Binder design against a bacterial polymerase beta nucleotidyltransferase domain

This site posed the problem of covering exposed hydrophobic side chains while accommodating the charged ones scattered among them. The target was a bacterial polymerase beta nucleotidyltransferase domain-containing protein, and the binder was a 79-residue helical miniprotein. Nothing was measured in the lab: every structure was modelled, and every effect was judged from the predicted interface.

Target sequence: MESLITKEKIQEIADKIAKAYKPKKIILFGSWAWGKPNKNSDADLFIIKDENKSQIEMMREVDRILCDRDIPVDILVYKPEQLEKRKTLGDPFILKIINSGKVLYEY

Starting binder sequence: NEEERARRRIEDLLEYAEELIRELGKLGGEKDYDIFMEFLDSIEKMFNSASPSMLSYIIKFIRLDIRYIRYFLEEIERR

The predicted pose of the binder on its target:
Amino acid sequence: MESLITKEKIQEIADKIAKAYKPKKIILFGSWAWGKPNKNSDADLFIIKDENKSQIEMMREVDRILCDRDIPVDILVYKPEQLEKRKTLGDPFILKIINSGKVLYEY
Amino acid sequence: NEEERARRRIEDLLEYAEELIRELGKLGGEKDYDIFMEFLDSIEKMFNSASPSMLSYIIKFIRLDIRYIRYFLEEIERR
């Protein structure tokens, strides 16, 4: 049976990440935050974590925390300094996430 | 082998991403081009230092980036 994606299930995923990983913030973005999601739409999560690892290593760590998930989730992880750099540059993707995304967790 | 195929795929995705960023620069201007090219350069640095076990995560990262470049191309075309 195909699992139904809901905002409640997305919040449960964010809570699991928060408990295991303890990031500074988790923001929902993409179609589930500001669009018209369908059954094929992934839940897009933007995570801010201050850690001495590469972004790809941090993505792998979160992916492992979610290994038993029953809905599709896409993960982006930024360090606070990387986020500030992109905000200062005026990156429209980053600004859209920060300004229009839904904060699911904040440390 | 699988590692070689993964690296070739990443190179193809980076080339495609650059083509999209070039299109974005034509439509959105030099600032948008510079912003996304700087981001693409950071991905290339991660790729150059990646171990074989991390290549699949780099592919996921590039694909997500491409998805959002295409999103902004569509936004610009609508205006």

In the starting model, the binder's second helix lay mainly against the target's K85 to P92 stretch. Its third helix ran from the target helix bearing I56 and R60, across the strand residues D44 and L76, to F93. Each design was made from the current lead, initially this starting binder, and compared with it. Mutated residues are always the binder's, and the partners they touch are the target's.

The first design combined I35→F, M54→F, Y57→A and R67→K. I35 had touched L89 and D91, with a backbone hydrogen bond to R86, and M54 had rested against I56, E57 and R60. Y57 had contacted I56 and R60 and hydrogen-bonded to D63, while R67 had formed a salt bridge with D44. The variant's affinity was estimated to be lower than the lead's. No reliable pose emerged, and although alanine could not have kept the tyrosine's hydrogen bond, no single mutation could be blamed.

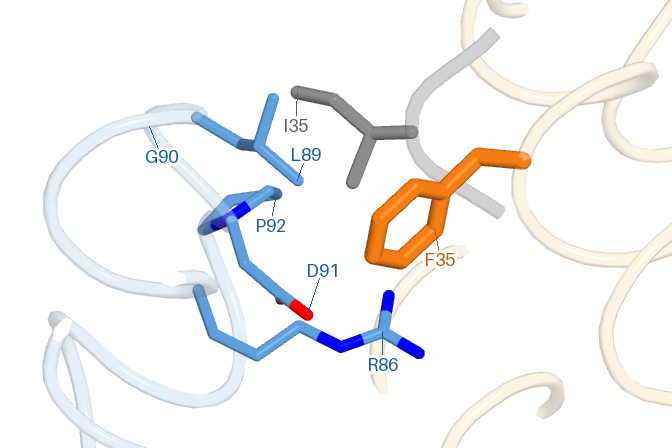
I35→F beside target R86, L89 and D91, with the old side chain gray, the new one orange and target residues blue. These views use one predicted model apiece and draw its polar contacts as dashes; the text follows the consensus of the predictions, so the two can differ.

The second design paired L64→F with Y71→R. L64 had lain against L76, and Y71 had only grazed K96. In silico, this looked like a downgrade. The model could not place the binder with confidence. An arginine near the target's K96 might have been repelled, but its effect could not be separated from that of the phenylalanine.

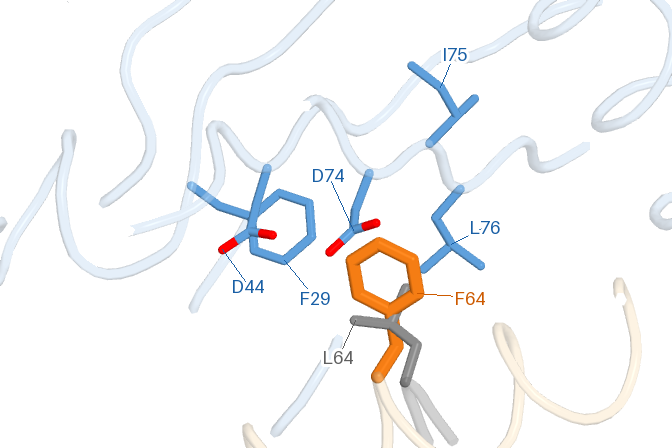
L64→F near target F29, D74 and L76.

Y68→A removed a ring that had sat against F29 and F93. Predicted binding was essentially unaffected, and the lead stayed. The alanine still reached F93, and the binder's Y71 settled against F93 and K96, perhaps compensating for the lost ring. The binder's Y57 also slipped off I56.

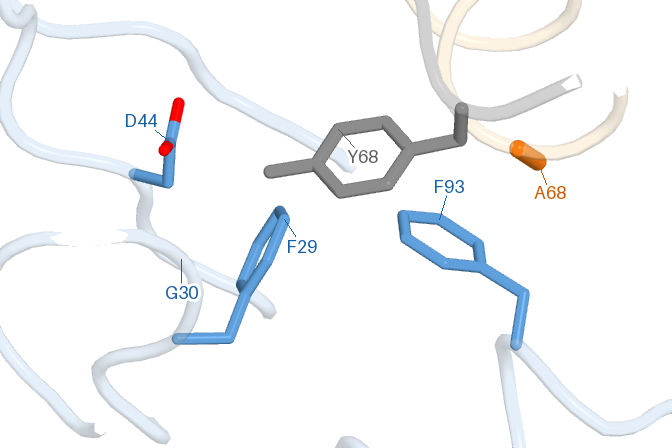
Y68→A near target F29 and F93.

Next came I35→M with E38→K. I35 had met R86, L89 and D91, and E38 had formed salt bridges with K85 and R86. Estimated affinity fell below the lead's. There was no dependable pose to inspect, but a lysine facing two positive target residues was a plausible liability.

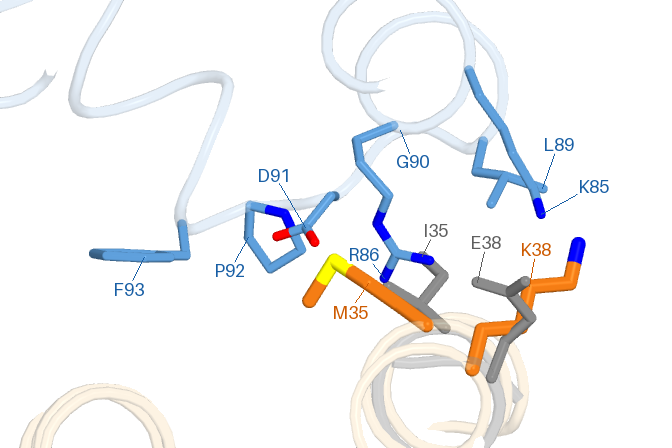
I35→M and E38→K laid onto the earlier pose, near target K85, R86 and L89.

I35→M was then combined with F61→T, which replaced a ring in contact with I56, M59 and L76. The calculation suggested a downgrade. The binding mode was again uncertain. A small polar threonine would probably cover that hydrophobic patch poorly, though the methionine shared with the previous design could also have been responsible.

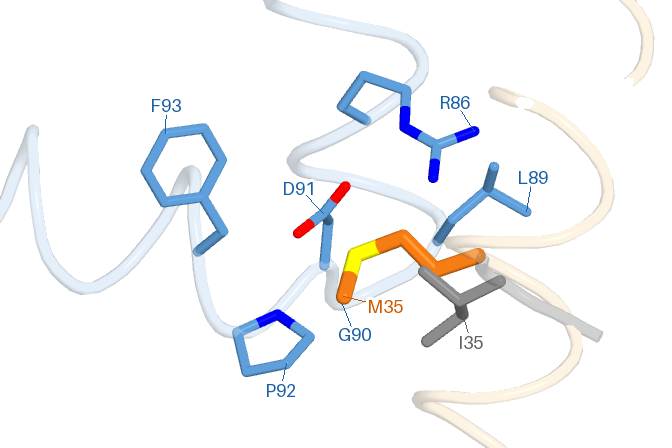
I35→M laid onto the earlier pose, near target R86, L89 and D91.

M54→L changed the side chain lying against I56, E57 and R60. Modelled binding improved, and this design became the current lead. Leucine kept the same partners, while the binder's F39 gained Y78 and its Y57 lost I56. The contacts offered no clear explanation, though leucine, being less flexible than methionine, may have filled the same space at a lower cost in mobility.

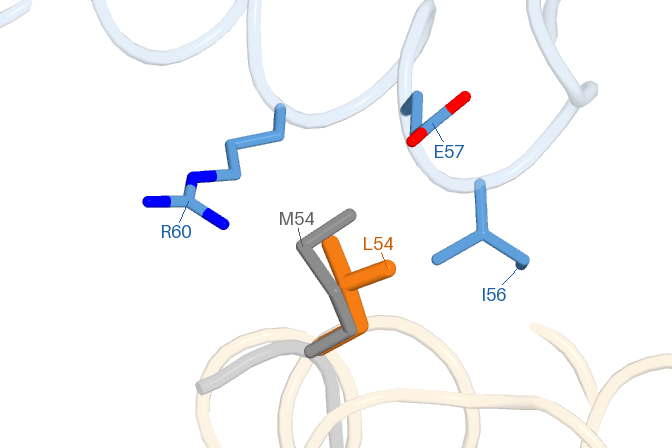
M54→L against target I56, E57 and R60.

On that background, F39→E, Y57→D, R67→N and Y68→W were made together. F39 had touched Y78 and R86, Y57 had contacted R60 and D63, R67 had paired with D44 and D74, and Y68 had met F29 and F93. Affinity was estimated to be far lower than the lead's. The complex could not be modelled with confidence. Likely costs included placing an aspartate near the target's D63 and removing the positive charge that had served its D44 and D74.

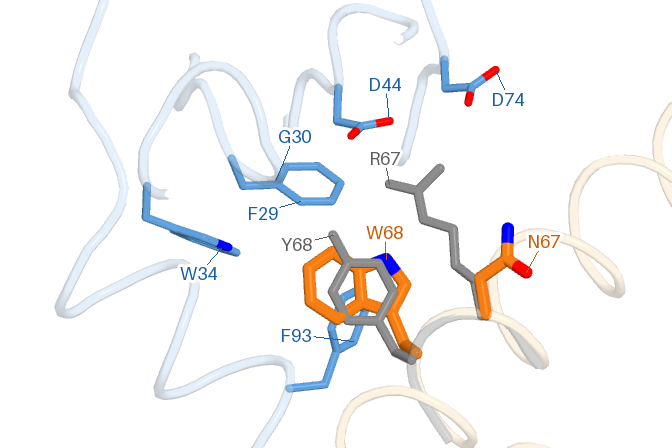
Y68→W and R67→N near target F29, D44, D74 and F93.

Another design carried I35→K, F39→Y, Y57→E and R67→L. In the lead, I35 had engaged R86 and D91, F39 had met Y78 and R86, Y57 had hydrogen-bonded to D63, and R67 had bridged D44 and D74. Computationally, this was a large downgrade. No trustworthy pose resulted. Like the previous design, it made position 57 acidic and position 67 neutral, a suggestive overlap that isolated neither change.

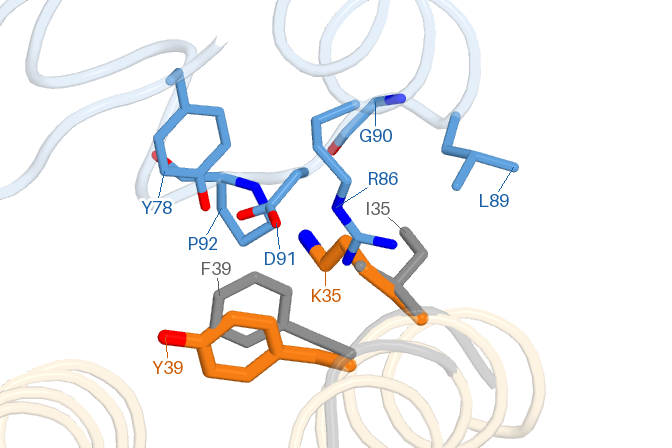
I35→K and F39→Y laid onto the earlier pose, near target Y78, R86 and D91.

I35→V and F39→Y were then combined with S53→N and L54→Y. The first two positions had both touched R86, along with D91 and Y78 respectively. S53 had hydrogen-bonded to R60, and L54 had lain against I56, E57 and R60. Predicted binding was far worse. The binder's placement was unresolved, so crowding by tyrosine at position 54 remained only one possible cause.

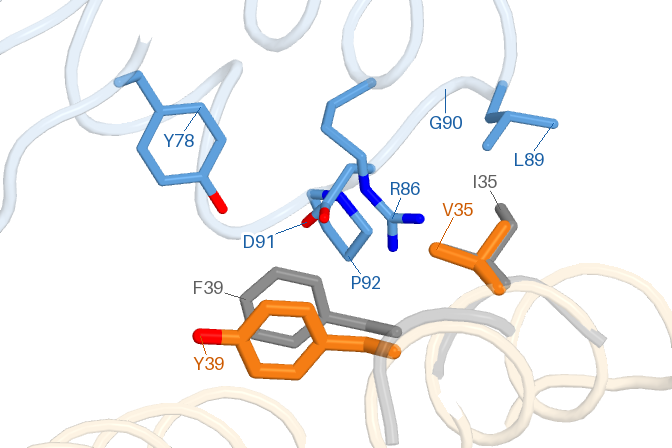
I35→V and F39→Y near target Y78, R86 and L89.

Y68→R put a charge where the tyrosine had contacted F29 and F93. The variant's estimated affinity was lower than the lead's. Arginine kept F93 and formed a salt bridge with D91, but it also came close to the positive R86. The binder lost its E38 bridge to R86 and its F36 contact with P92. The new ion pair apparently did not repay the repulsion and these losses.

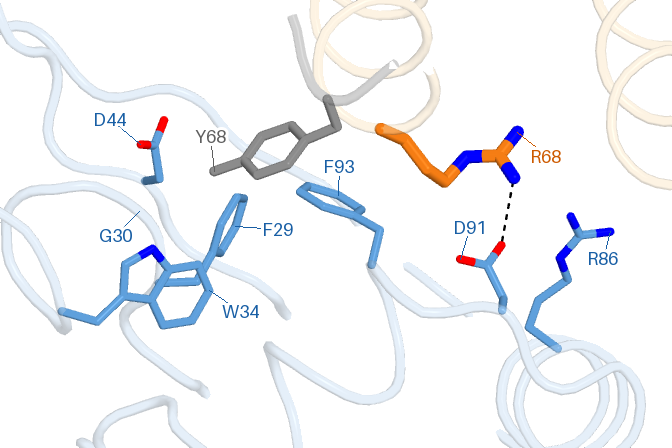
Y68→R near target R86, D91 and F93.

Y68→A was repeated, now in the presence of L54, again removing the ring from F29 and F93. This time it looked like a downgrade in silico. Alanine retained F93, and the binder's Y71 gained K96 but made no new contact with F93. Weaker compensation might account for the difference, and the value of position 68 seemed to depend on the surrounding sequence.

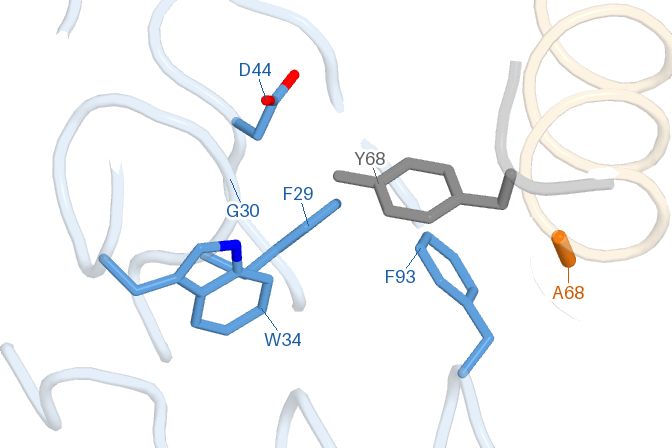
Y68→A in the L54 background, near target F29 and F93.

S53→D, I58→V, F61→L and L64→F were introduced together along the third helix. S53 had hydrogen-bonded to R60, I58 had touched I56, F61 had covered I56, M59 and L76, and L64 had barely reached F29 and D74. Binding was predicted to be better, and this design became the current lead.

D53 formed a salt bridge with R60, V58 kept I56, L61 moved to Q55, and F64 spread over F29, D74 and L76. The binder's M46 gained Q55, its Y57 gained I56 and M59, and its K60 no longer lay near the like-charged target R69. Shrinking position 61 may have made room for a ring at 64, which would fit the earlier setback when L64→F was made with F61 still present. No variant isolated any of these mutations, so the credit belonged to the set.

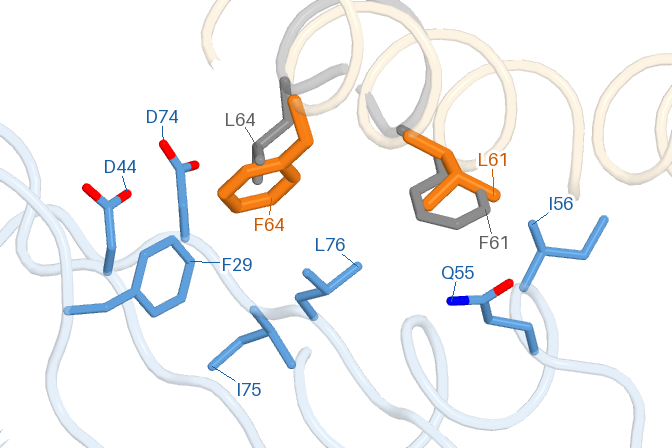
F61→L and L64→F near target F29, Q55, D74 and L76.

F36→I replaced the ring that had rested on P92. Affinity was estimated to be far below the lead's. Isoleucine found no lasting partner, and the second helix also lost the I35 contacts with R86 and D91 and the F39 contact with Y78. The third helix made new contacts, L61 with I56, D65 with R86 and Y68 with D91, but these did not compensate. The phenylalanine probably helped seat its helix at this edge of the site, beyond the reach of a shorter, branched side chain.

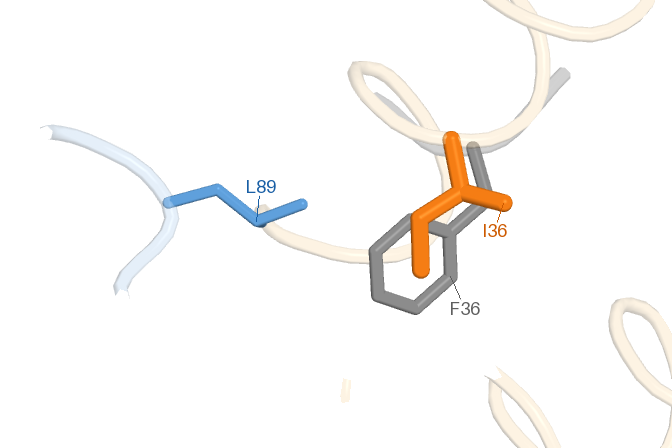
F36→I near target L89, with the old binder laid onto the new pose.

L61→M altered a residue that had touched only Q55. The modelling indicated a large downgrade. Methionine reached Q55, I56 and M59, while the binder's M46 lost Q55. The contacts did not explain so large a drop, although the result echoed the preference for leucine over methionine at position 54.

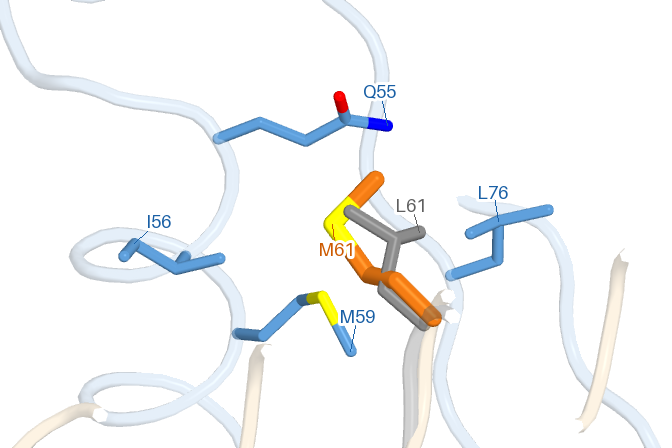
L61→M near target Q55, I56 and M59.

R63→K changed a residue with no persistent target contact. Predicted binding was about the same, and the lead was retained. Lysine likewise stayed clear of the target and kept the positive charge, presumably leaving the interface undisturbed.

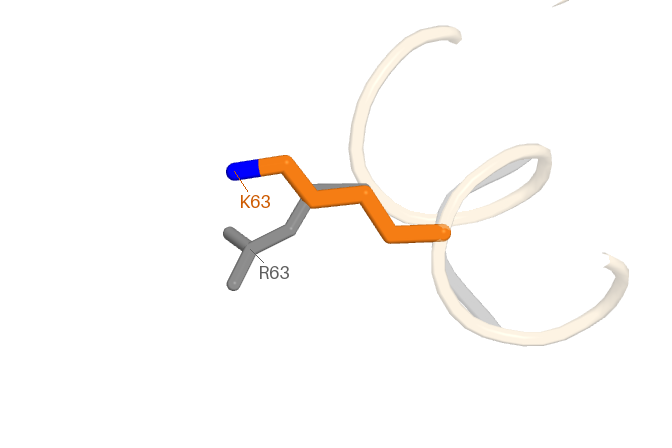
R63→K, with no target residue close enough to be drawn.

I35→V was then paired with Y68→A. I35 had contacted L89 and D91 and made its backbone hydrogen bond to R86, while Y68 now lay against P92 and F93. The variant's affinity was estimated to be far higher than the lead's, and both mutations were kept. V35 touched only L89 and A68 only F93, but the binder's F36 gained D91, its K60 gained M59, and its F39 exchanged Y78 for L89. Smaller side chains may have let the helices settle more closely, with F64 now covering the F29 surface that Y68 once served. Neither mutation had appeared in an improved design before, so the gain probably depended on their pairing or on this background.

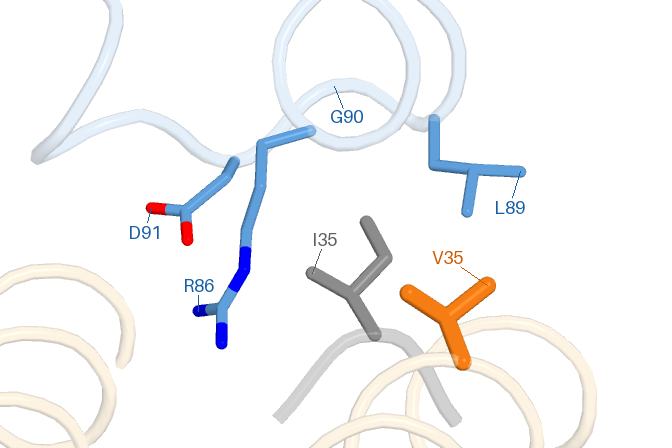
I35→V near target R86, L89 and D91.

That design was the best overall, with a confidently modelled interface and predicted binding far better than the start. It carried I35→V, S53→D, M54→L, I58→V, F61→L, L64→F and Y68→A.

Final binder sequence: NEEERARRRIEDLLEYAEELIRELGKLGGEKDYDVFMEFLDSIEKMFNSASPDLLSYVIKLIRFDIRAIRYFLEEIERR

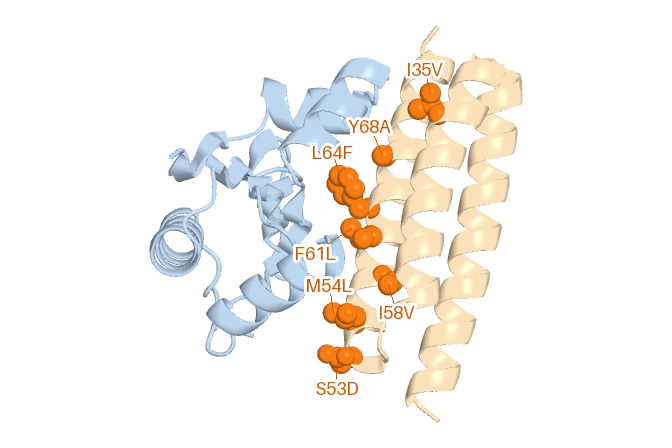
The final complex, with the target pale blue, the binder pale orange and side chains that differ from the start shown as orange spheres.

The predictions favored a binder that covered two hydrophobic regions of this target. At the center, the binder's F64 met F29, L76, Y78, F93, I94 and I97, with a small alanine at 68 and the rings of Y71 and F72 against P92. Around the target's I56 and M59, the favored arrangement was leucine at 54 and 61, valine at 58, and a tyrosine at 57 that also hydrogen-bonded to D63. At the edge formed by the target's L89 and D91, it was valine at 35 with phenylalanines at 36 and 39. Complementary charges bordered these regions, pairing the binder's E38, D53, K60, D65 and R67 with the target's K85, R60, D74, R86 and D44 respectively, though none was tested alone.

The clearest things to avoid, according to single mutations, were isoleucine in place of the ring at 36, methionine at 54 or 61, and arginine at 68. Combined mutations argued more tentatively against an acid at 57, a lysine at 38 and loss of the positive charge at 67. Alanine at 68 was favored only alongside V35 and the repacked third helix, so the predictions supported choosing side-chain sizes together across the interface.